# A nanobody against the toxin RelE

The target is RelE, the toxin of a bacterial addiction module. The site is mostly helical, with charged and nonpolar side chains interleaved, and is bordered by strand and loop residues.

Target sequence: MTLWVVNITKTAAKELEKLPKEIREISAQLRIDLKSEGPIPKGWIVKMLKGEQNMYSVRLKREYRLIYQVQQPNIIIIRIAHRKDVYRNVY

The binder is a nanobody of 125 residues, with three variable loops (CDR1, CDR2 and CDR3) on a supporting framework.

Starting nanobody sequence: EVQLVESGGGLVQPGGSLRLSCAASGVDFSSSPVGWFRQAPGKGREFVATHSPPRFGGRTNYADSVKGRFTISRDNAGNSVYLQMNSLRAEDTAVYYCLFVTAGVSGDGYIYDYWGQGTQVTVSS

In silico complex, binder last:
Amino acid sequence: MTLWVVNITKTAAKELEKLPKEIREISAQLRIDLKSEGPIPKGWIVKMLKGEQNMYSVRLKREYRLIYQVQQPNIIIIRIAHRKDVYRNVY
Amino acid sequence: EVQLVESGGGLVQPGGSLRLSCAASGVDFSSSPVGWFRQAPGKGREFVATHSPPRFGGRTNYADSVKGRFTISRDNAGNSVYLQMNSLRAEDTAVYYCLFVTAGVSGDGYIYDYWGQGTQVTVSS
């Protein structure tokens, strides 16, 4: 049985530090659910991003988004930001 | 410094019960999800159970192979997580690890998951 490996980029870790405590806690719950259930965990609003293979966006409450890339067995969190900002730096 | 100490493993007959404990120090236990994973000889580490923090209603999740037999619980005041294992079977033989997933980022800019060193559970006649 393959254990999913969940990592975070340095960019996303820096974004996480600046987020409200509640959102940081929600992201920790997502990370353990990704480890245990894989890239489409139950109870999360997950959307596959068009134009990018294996890229997903998860809603962290209404205002925040977390973006991860899946390359089995790895899940790599690349962005965590307010929805207004999460796509702004992706040219 | 974060430390996780597992205890409660041992040798038990099929059909028996064990209760595993994981005591944590150096962390804000109440705001973090926790879990139990296991690794049988010659196999990869696999999910057993998770327990969400109180903010998420203390929701639990179980691997299908243990559902109905194992119960994860948490004592935030005692900074501990438990795994009650009933109706044990030979295939439950494994090293059991507790996992603590931090909400914060370390001072070096990285996020760490914390694993205990494991406790052996052996189910044998």
């Amino acid at each position: 049985m393959t254990l999913w490996v969940v990592n975070i980029t340095k960019t996303a870790a820096k974004e996480l530090e600046k987020l409200p405590k509640e959102i940081r806690e929600i992201s920790a719950q997502l990370r353990i659910d990704l480890k245990s259930e894989g890239p489409i965990p139950k109870g999360w609003i997950v959307k596959m991003l068009k134009g990018e293979q294996n890229m997903y966006s998860v809603r962290l409450k209404r205002e925040y988004r977390l973006i991860y890339q899946v390359q089995q067995p790895n899940i790599i969190i690349i962005r965590i930001a307010h929805r207004k900002d999460v796509y702004r730096n992706v040219y | 410094e974060v430390q996780l100490v597992e205890s409660g493993g041992g040798l038990v007959q099929p059909g028996g019960s064990l209760r595993l404990s994981c005591a944590a120090s150096g962390v804000d236990f109440s705001s973090s999800p926790v879990g139990w994973f296991r690794q049988a000889p010659g196999k990869g580490r696999e999910f057993v159970a998770t327990h969400s923090p109180p903010r998420f209603g203390g929701r639990t999740n179980y691997a299908d192979s243990v559902k109905g037999r194992f119960t994860i619980s948490r004592d935030n005041a005692g900074n501990s997580v438990y795994l009650q294992m009933n109706s044990l079977r030979a295939e439950d033989t494994a090293v059991y690890y507790c996992l603590f997933v931090t909400a914060g980022v370390s001072g070096d800019g990285y996020i760490y998951d914390y694993w205990g060193q494991g406790t052996q559970v052996t189910v044998s006649s």

Residues are numbered sequentially along each chain, without an antibody numbering scheme. All structures and binding effects here are model predictions, so experiments might show something different.

Each candidate makes one or two replacements in the reference, the best design so far, and is compared with it. Replacements are always in the binder.

## Across the three loops

The first candidate pairs F56H in CDR2 with D113A in CDR3, and its predicted grip on the target is far looser than before. In the reference, binder F56 rests against target E25, I26 and Q29, while binder D113 forms salt bridges with target R31 and K35. The candidate cannot be placed reliably, so its contacts are unknown. Histidine is more polar than phenylalanine, and alanine cannot pair with a charge, so either could be responsible. The starting design remains the reference.

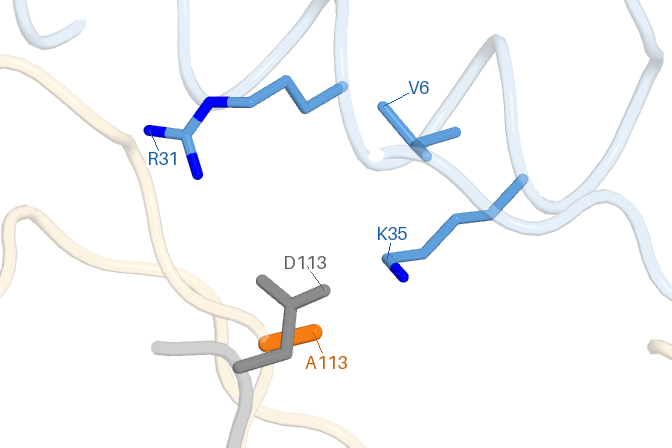
D113A, with the variant laid onto the earlier design's pose, showing the old side chain in gray, the new one in orange and target V6, R31 and K35 in blue. Only one of the repeated predictions is pictured each time, with dashes for its possible hydrogen bonds; the description keeps to bonds found in a majority of the models.

With R59M in CDR2 and S106W in CDR3, predicted affinity comes out behind the reference. Binder R59 forms a salt bridge with target D33, whereas neutral methionine finds no lasting partner. Position 106 only grazes target E17 with either side chain, and binder K67 now lies near the like-charged target K42. The lost bridge is a plausible cause, though the pairing prevents a firm assignment. Neither replacement is kept.

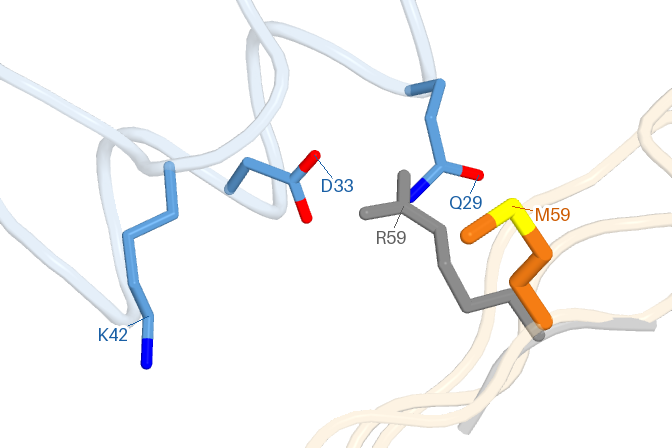
R59M, with target Q29, D33 and K42.

Together, D28Y and G35H in CDR1 are predicted to diminish affinity sharply. In the reference, binder D28 has no lasting contact and binder G35 just brushes target I32. No dependable pose emerges for the candidate. Histidine may need room that is unavailable where glycine sits, but the tyrosine could also be responsible. Both are dropped.

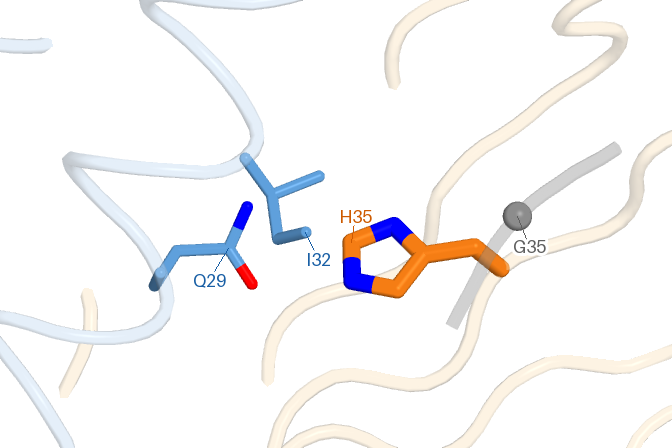
G35H, with target Q29 and I32.

## CDR3 and its surroundings

The V105D candidate shows improved binding in the model. Binder V105 lies against target A13, L16 and E17. Aspartate gives up that packing and makes a backbone hydrogen bond to E17, despite bringing like charges together.

The wider loop changes too. Binder Y110 gains contact with target A13, and binder Y112 with target I8 and A13. Meanwhile binder I111 leaves target I8 and L16, and binder D113 loses its bridge to target R31. The benefit may come from this rearrangement, which lets broad aromatic rings cover nonpolar surface. This candidate becomes the reference.

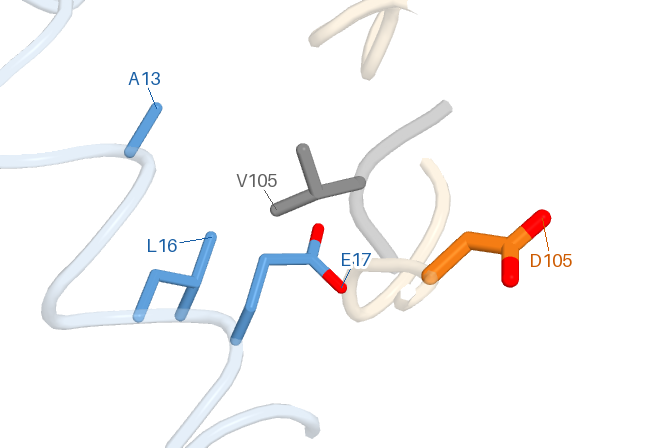
V105D, with target A13, L16 and E17.

Judged against that reference, L99I is predicted to weaken binding. Binder L99 touches both I32 and K35 of the target, but isoleucine retains only K35. Binder Y110 and Y112 also lose their new contacts, while binder I111 returns to target L16 and framework F37 meets target S36. Isoleucine branches closer to the backbone than leucine, which may alter both its reach and the loop's seating. L99 stays.

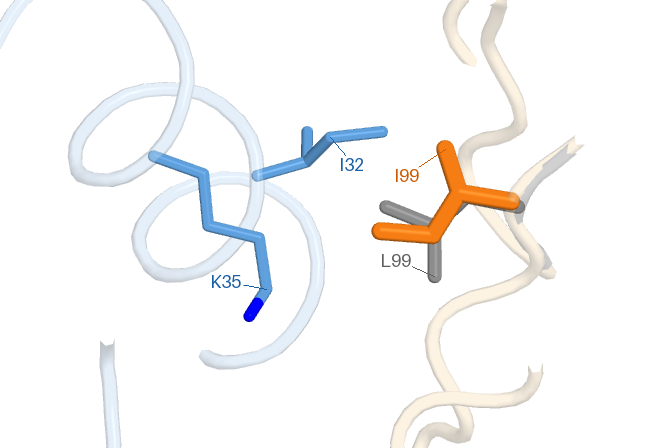
L99I, with target I32 and K35.

Combining G57S in CDR2 with D108S in CDR3 gives a tighter predicted grip. Binder position 57 has no lasting contact before or after, and position 108 goes from none to a light touch on target E17. Binder D105 gains a salt bridge with target R24. Removing a negative charge near E17 could help the loop settle, but the two effects are not separated. Both serines enter the reference.

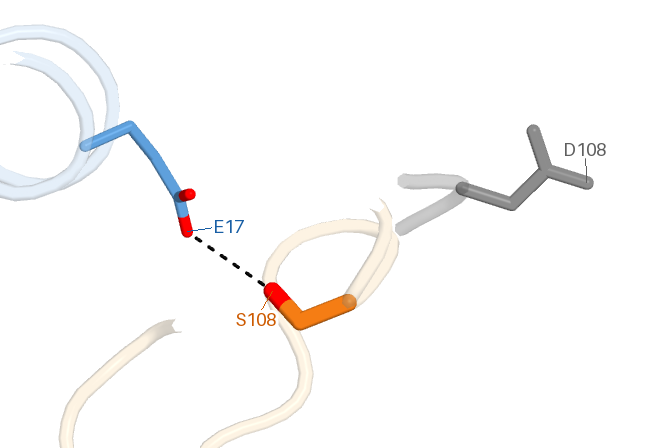
D108S and target E17, with the old binder laid onto the new pose.

The predicted affinity of the D105Y candidate comes out about even with the reference. The bridge from binder D105 to target R24 disappears, and tyrosine only skims target E17 and R24. That bridge therefore seems to add little net benefit, as often happens when charges would otherwise be well solvated by water. The reference keeps D105.

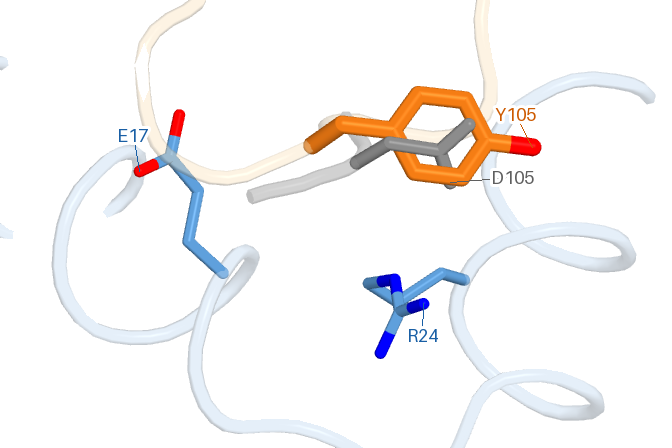
D105Y, with target E17 and R24.

## CDR2 and the acidic residues of the helix

R55N is expected to diminish affinity. Binder R55 lies along target E22 and E25 and forms salt bridges with both. Asparagine is shorter and neutral, and manages only a faint contact with E25. This acidic patch appears to reward arginine's reach and positive charge, so R55 is retained.

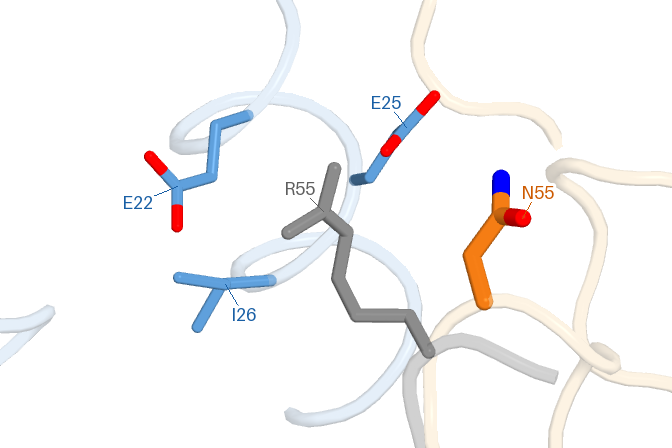
R55N, with target E22, E25 and I26.

The T50K candidate shows essentially unchanged binding in the model. Binder T50 sits against target I32. Lysine instead forms salt bridges with target D33 and E37 and a hydrogen bond to target S36. However, the hydrogen bonds from binder S52 to target Q29 and from binder N61 to target E37 are lost. Gains and losses seem to cancel, and T50 stays.

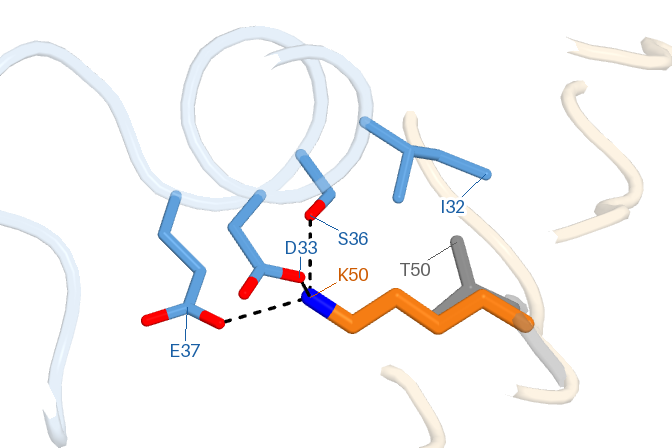
T50K, with target I32, D33, S36 and E37.

## Along the CDR3 loop

Compared with the reference, A103R brings no clear change in predicted binding. Binder A103 nestles against target R24 and E25. Arginine keeps these contacts and extends to target K21, while binder Y112 gains packing with target E17. The new positive charge sits close to those of K21 and R24, so repulsion may offset the extra contact. The replacement is not adopted.

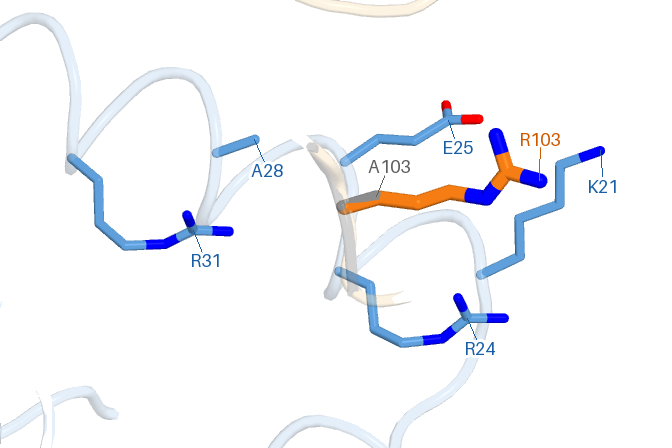
A103R, with target K21, R24, E25, A28 and R31.

With Y110W and Y112R together, the modelled grip is looser. Binder Y110 covers target A13, K14 and E17, while tryptophan only brushes target K10 and A13. Binder Y112 lies against target I8, A13 and L16 and hydrogen-bonds to E17, while arginine merely grazes target R31.

Binder D105 also loses its bridge, and new contacts from binder S31 to target E25 and binder I111 to target L16 evidently do not compensate. The tyrosines seem well fitted to this surface, though their separate contributions are unknown. Both stay.

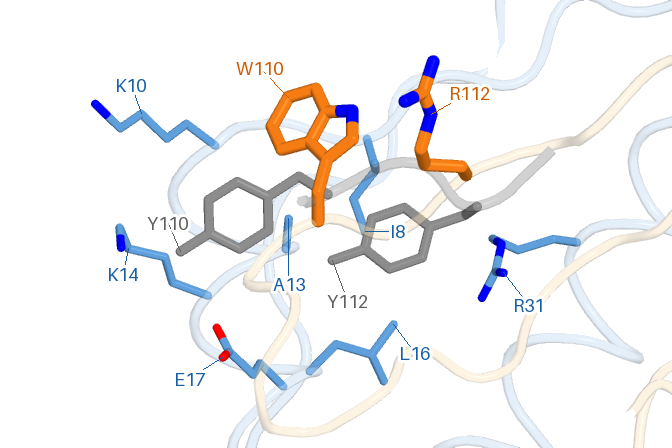
Y110W and Y112R, with target I8, K10, A13, K14, L16, E17 and R31.

For V34A in CDR1 combined with D105F, predicted affinity comes out ahead. Binder position 34 touches target I32 only lightly either way, and F105 gives up the bridge to target R24 without finding a lasting contact. The gains lie elsewhere: binder V101 reaches target K35, and binder Y112 reaches target R31. An indirect adjustment of the loops is possible, but the contacts do not reveal which replacement helps. Both are carried into the reference.

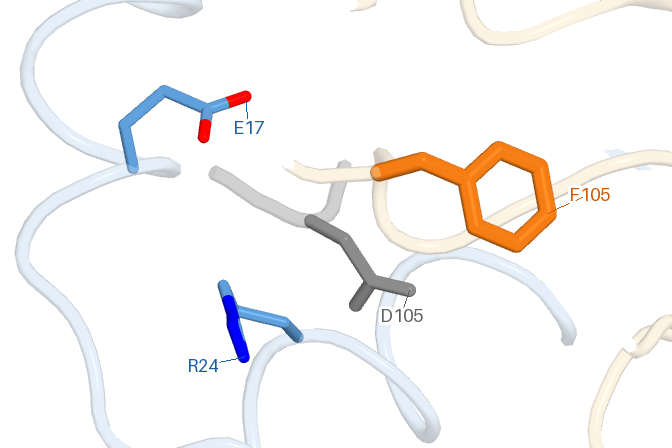
D105F, with target E17 and R24.

The pair T102A and G104D is predicted to reduce affinity. Binder position 102 keeps its hydrogen bond to target R31, which runs through the backbone. Position 104 goes from brushing target E17 to a salt bridge with target R24. Binder R55 gains packing with target E25, and binder F105 with E17.

However, binder V101 leaves target K35, and E17 loses both its packing with binder Y110 and its hydrogen bond with binder Y112. Losing glycine's flexibility or threonine's branching may unsettle the loop. Neither replacement is kept.

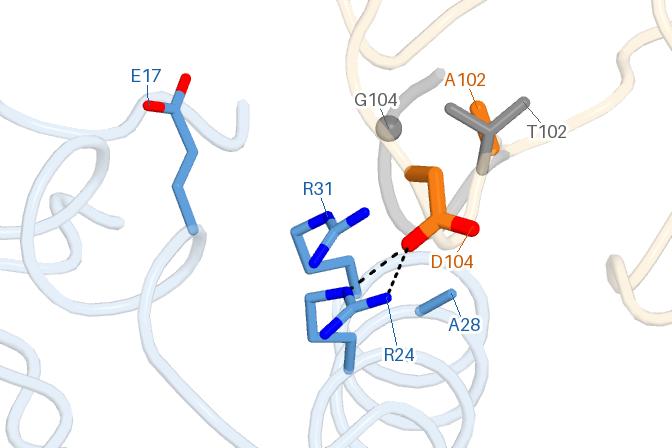
T102A and G104D, with target E17, R24, A28 and R31.

## Charged and aromatic contacts of the loops

The D113L candidate shows greatly reduced binding in the model. In the reference, binder D113 bridges to target R31 and K35, and with leucine the complex has no trustworthy pose. Leucine is similar in shape to aspartate but uncharged, which suggests that this basic patch needs an acidic partner. That reading also fits the earlier candidate containing D113A. D113 stays.

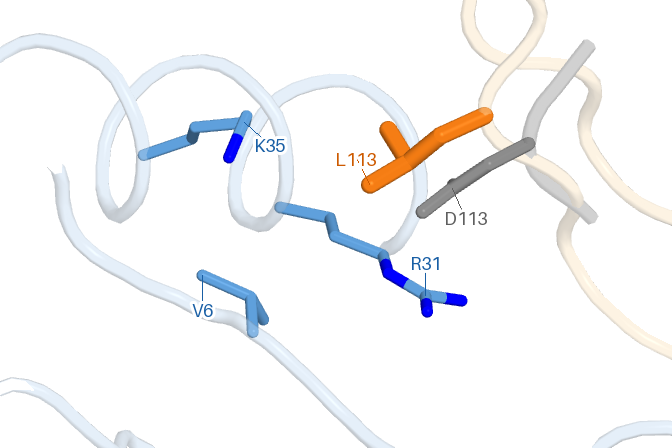
D113L, with target V6, R31 and K35.

Relative to the reference, F56I is predicted to weaken binding severely. Binder F56 fits against target I26, Q29 and W44. Isoleucine keeps Q29 and touches target E25, but loses I26 and W44, and the pose shifts. Binder R55 loses target E22 and binder F37 leaves target K35. Binder F37 and R45 now meet target L3, and binder S31 meets E25.

Being nonpolar is apparently not enough here. A large, flat, nonpolar ring may be what holds the pose, which is also consistent with the candidate containing F56H. F56 is retained.

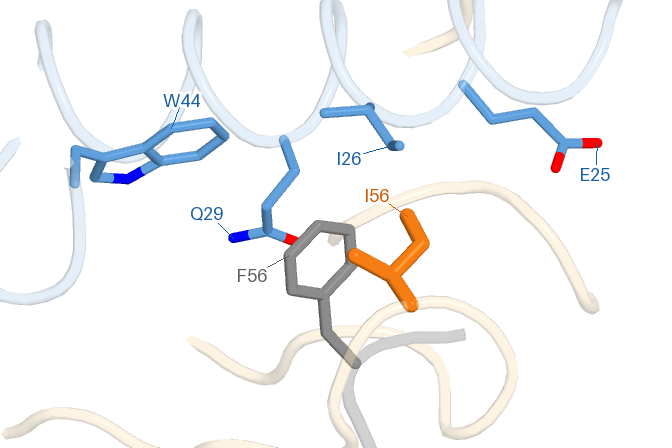
F56I, with target E25, I26, Q29 and W44.

With S31M in CDR1 and Y112E in CDR3, the predicted grip is looser than the reference's. Methionine turns a slight contact with target E25 into real packing. Glutamate, however, gives up tyrosine's hold on target I8, A13, L16 and E17, and only skims target R31. Binder Y110 loses A13 and E17, and binder V101 loses target K35. As with Y112R, a charged side chain seems poorly suited to this largely nonpolar patch, although neither was tried alone. Both replacements are dropped.

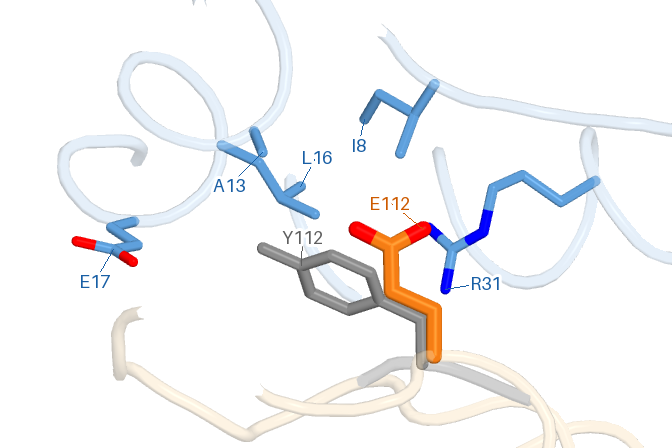
Y112E, with target I8, A13, L16, E17 and R31.

## What RelE wants from a binder

The best design overall carries V34A, G57S, D105F and D108S. It is predicted to bind far better than the starting nanobody, with a confidently modelled interface.

Final nanobody sequence: EVQLVESGGGLVQPGGSLRLSCAASGVDFSSSPAGWFRQAPGKGREFVATHSPPRFSGRTNYADSVKGRFTISRDNAGNSVYLQMNSLRAEDTAVYYCLFVTAGFSGSGYIYDYWGQGTQVTVSS

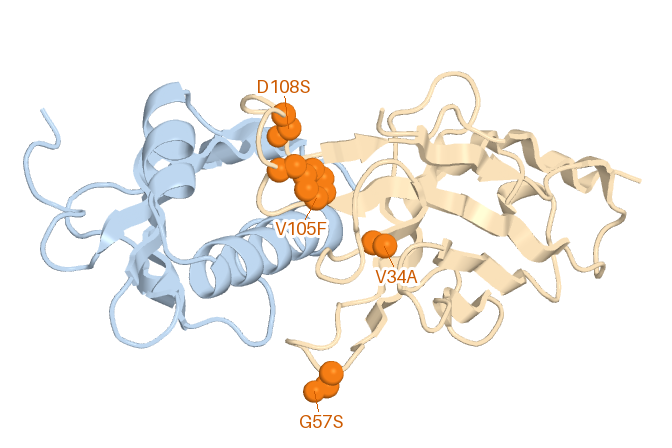
The whole final complex, with the target in pale blue, the binder in pale orange and the side chains that differ from the start as orange spheres.

The predictions favor a nonpolar center, with binder P33, T50, L99 and V101 gathered around target I32. They also favor aromatic rings: binder F56 against target I26, Q29 and W44, and binder Y110 and Y112 over the surface spanning target I8 to E17.

Around these, they favor complementary charges. Binder D113 meets target R31 and K35, binder R55 meets target E22 and E25, and, on less direct evidence, binder R59 meets target D33. Positions 50, 103 and 105 tolerate quite different side chains. None of the retained replacements makes a substantial contact in the final model, so their benefit probably lies in how the loops present other residues.

The predictions argue against removing the charge at binder 55 or 113, substituting isoleucine at 56 or 99, and, more tentatively, placing a charge at 112 or adding bulk at 35. They give no reason to add a salt bridge at the expense of existing packing and hydrogen bonds.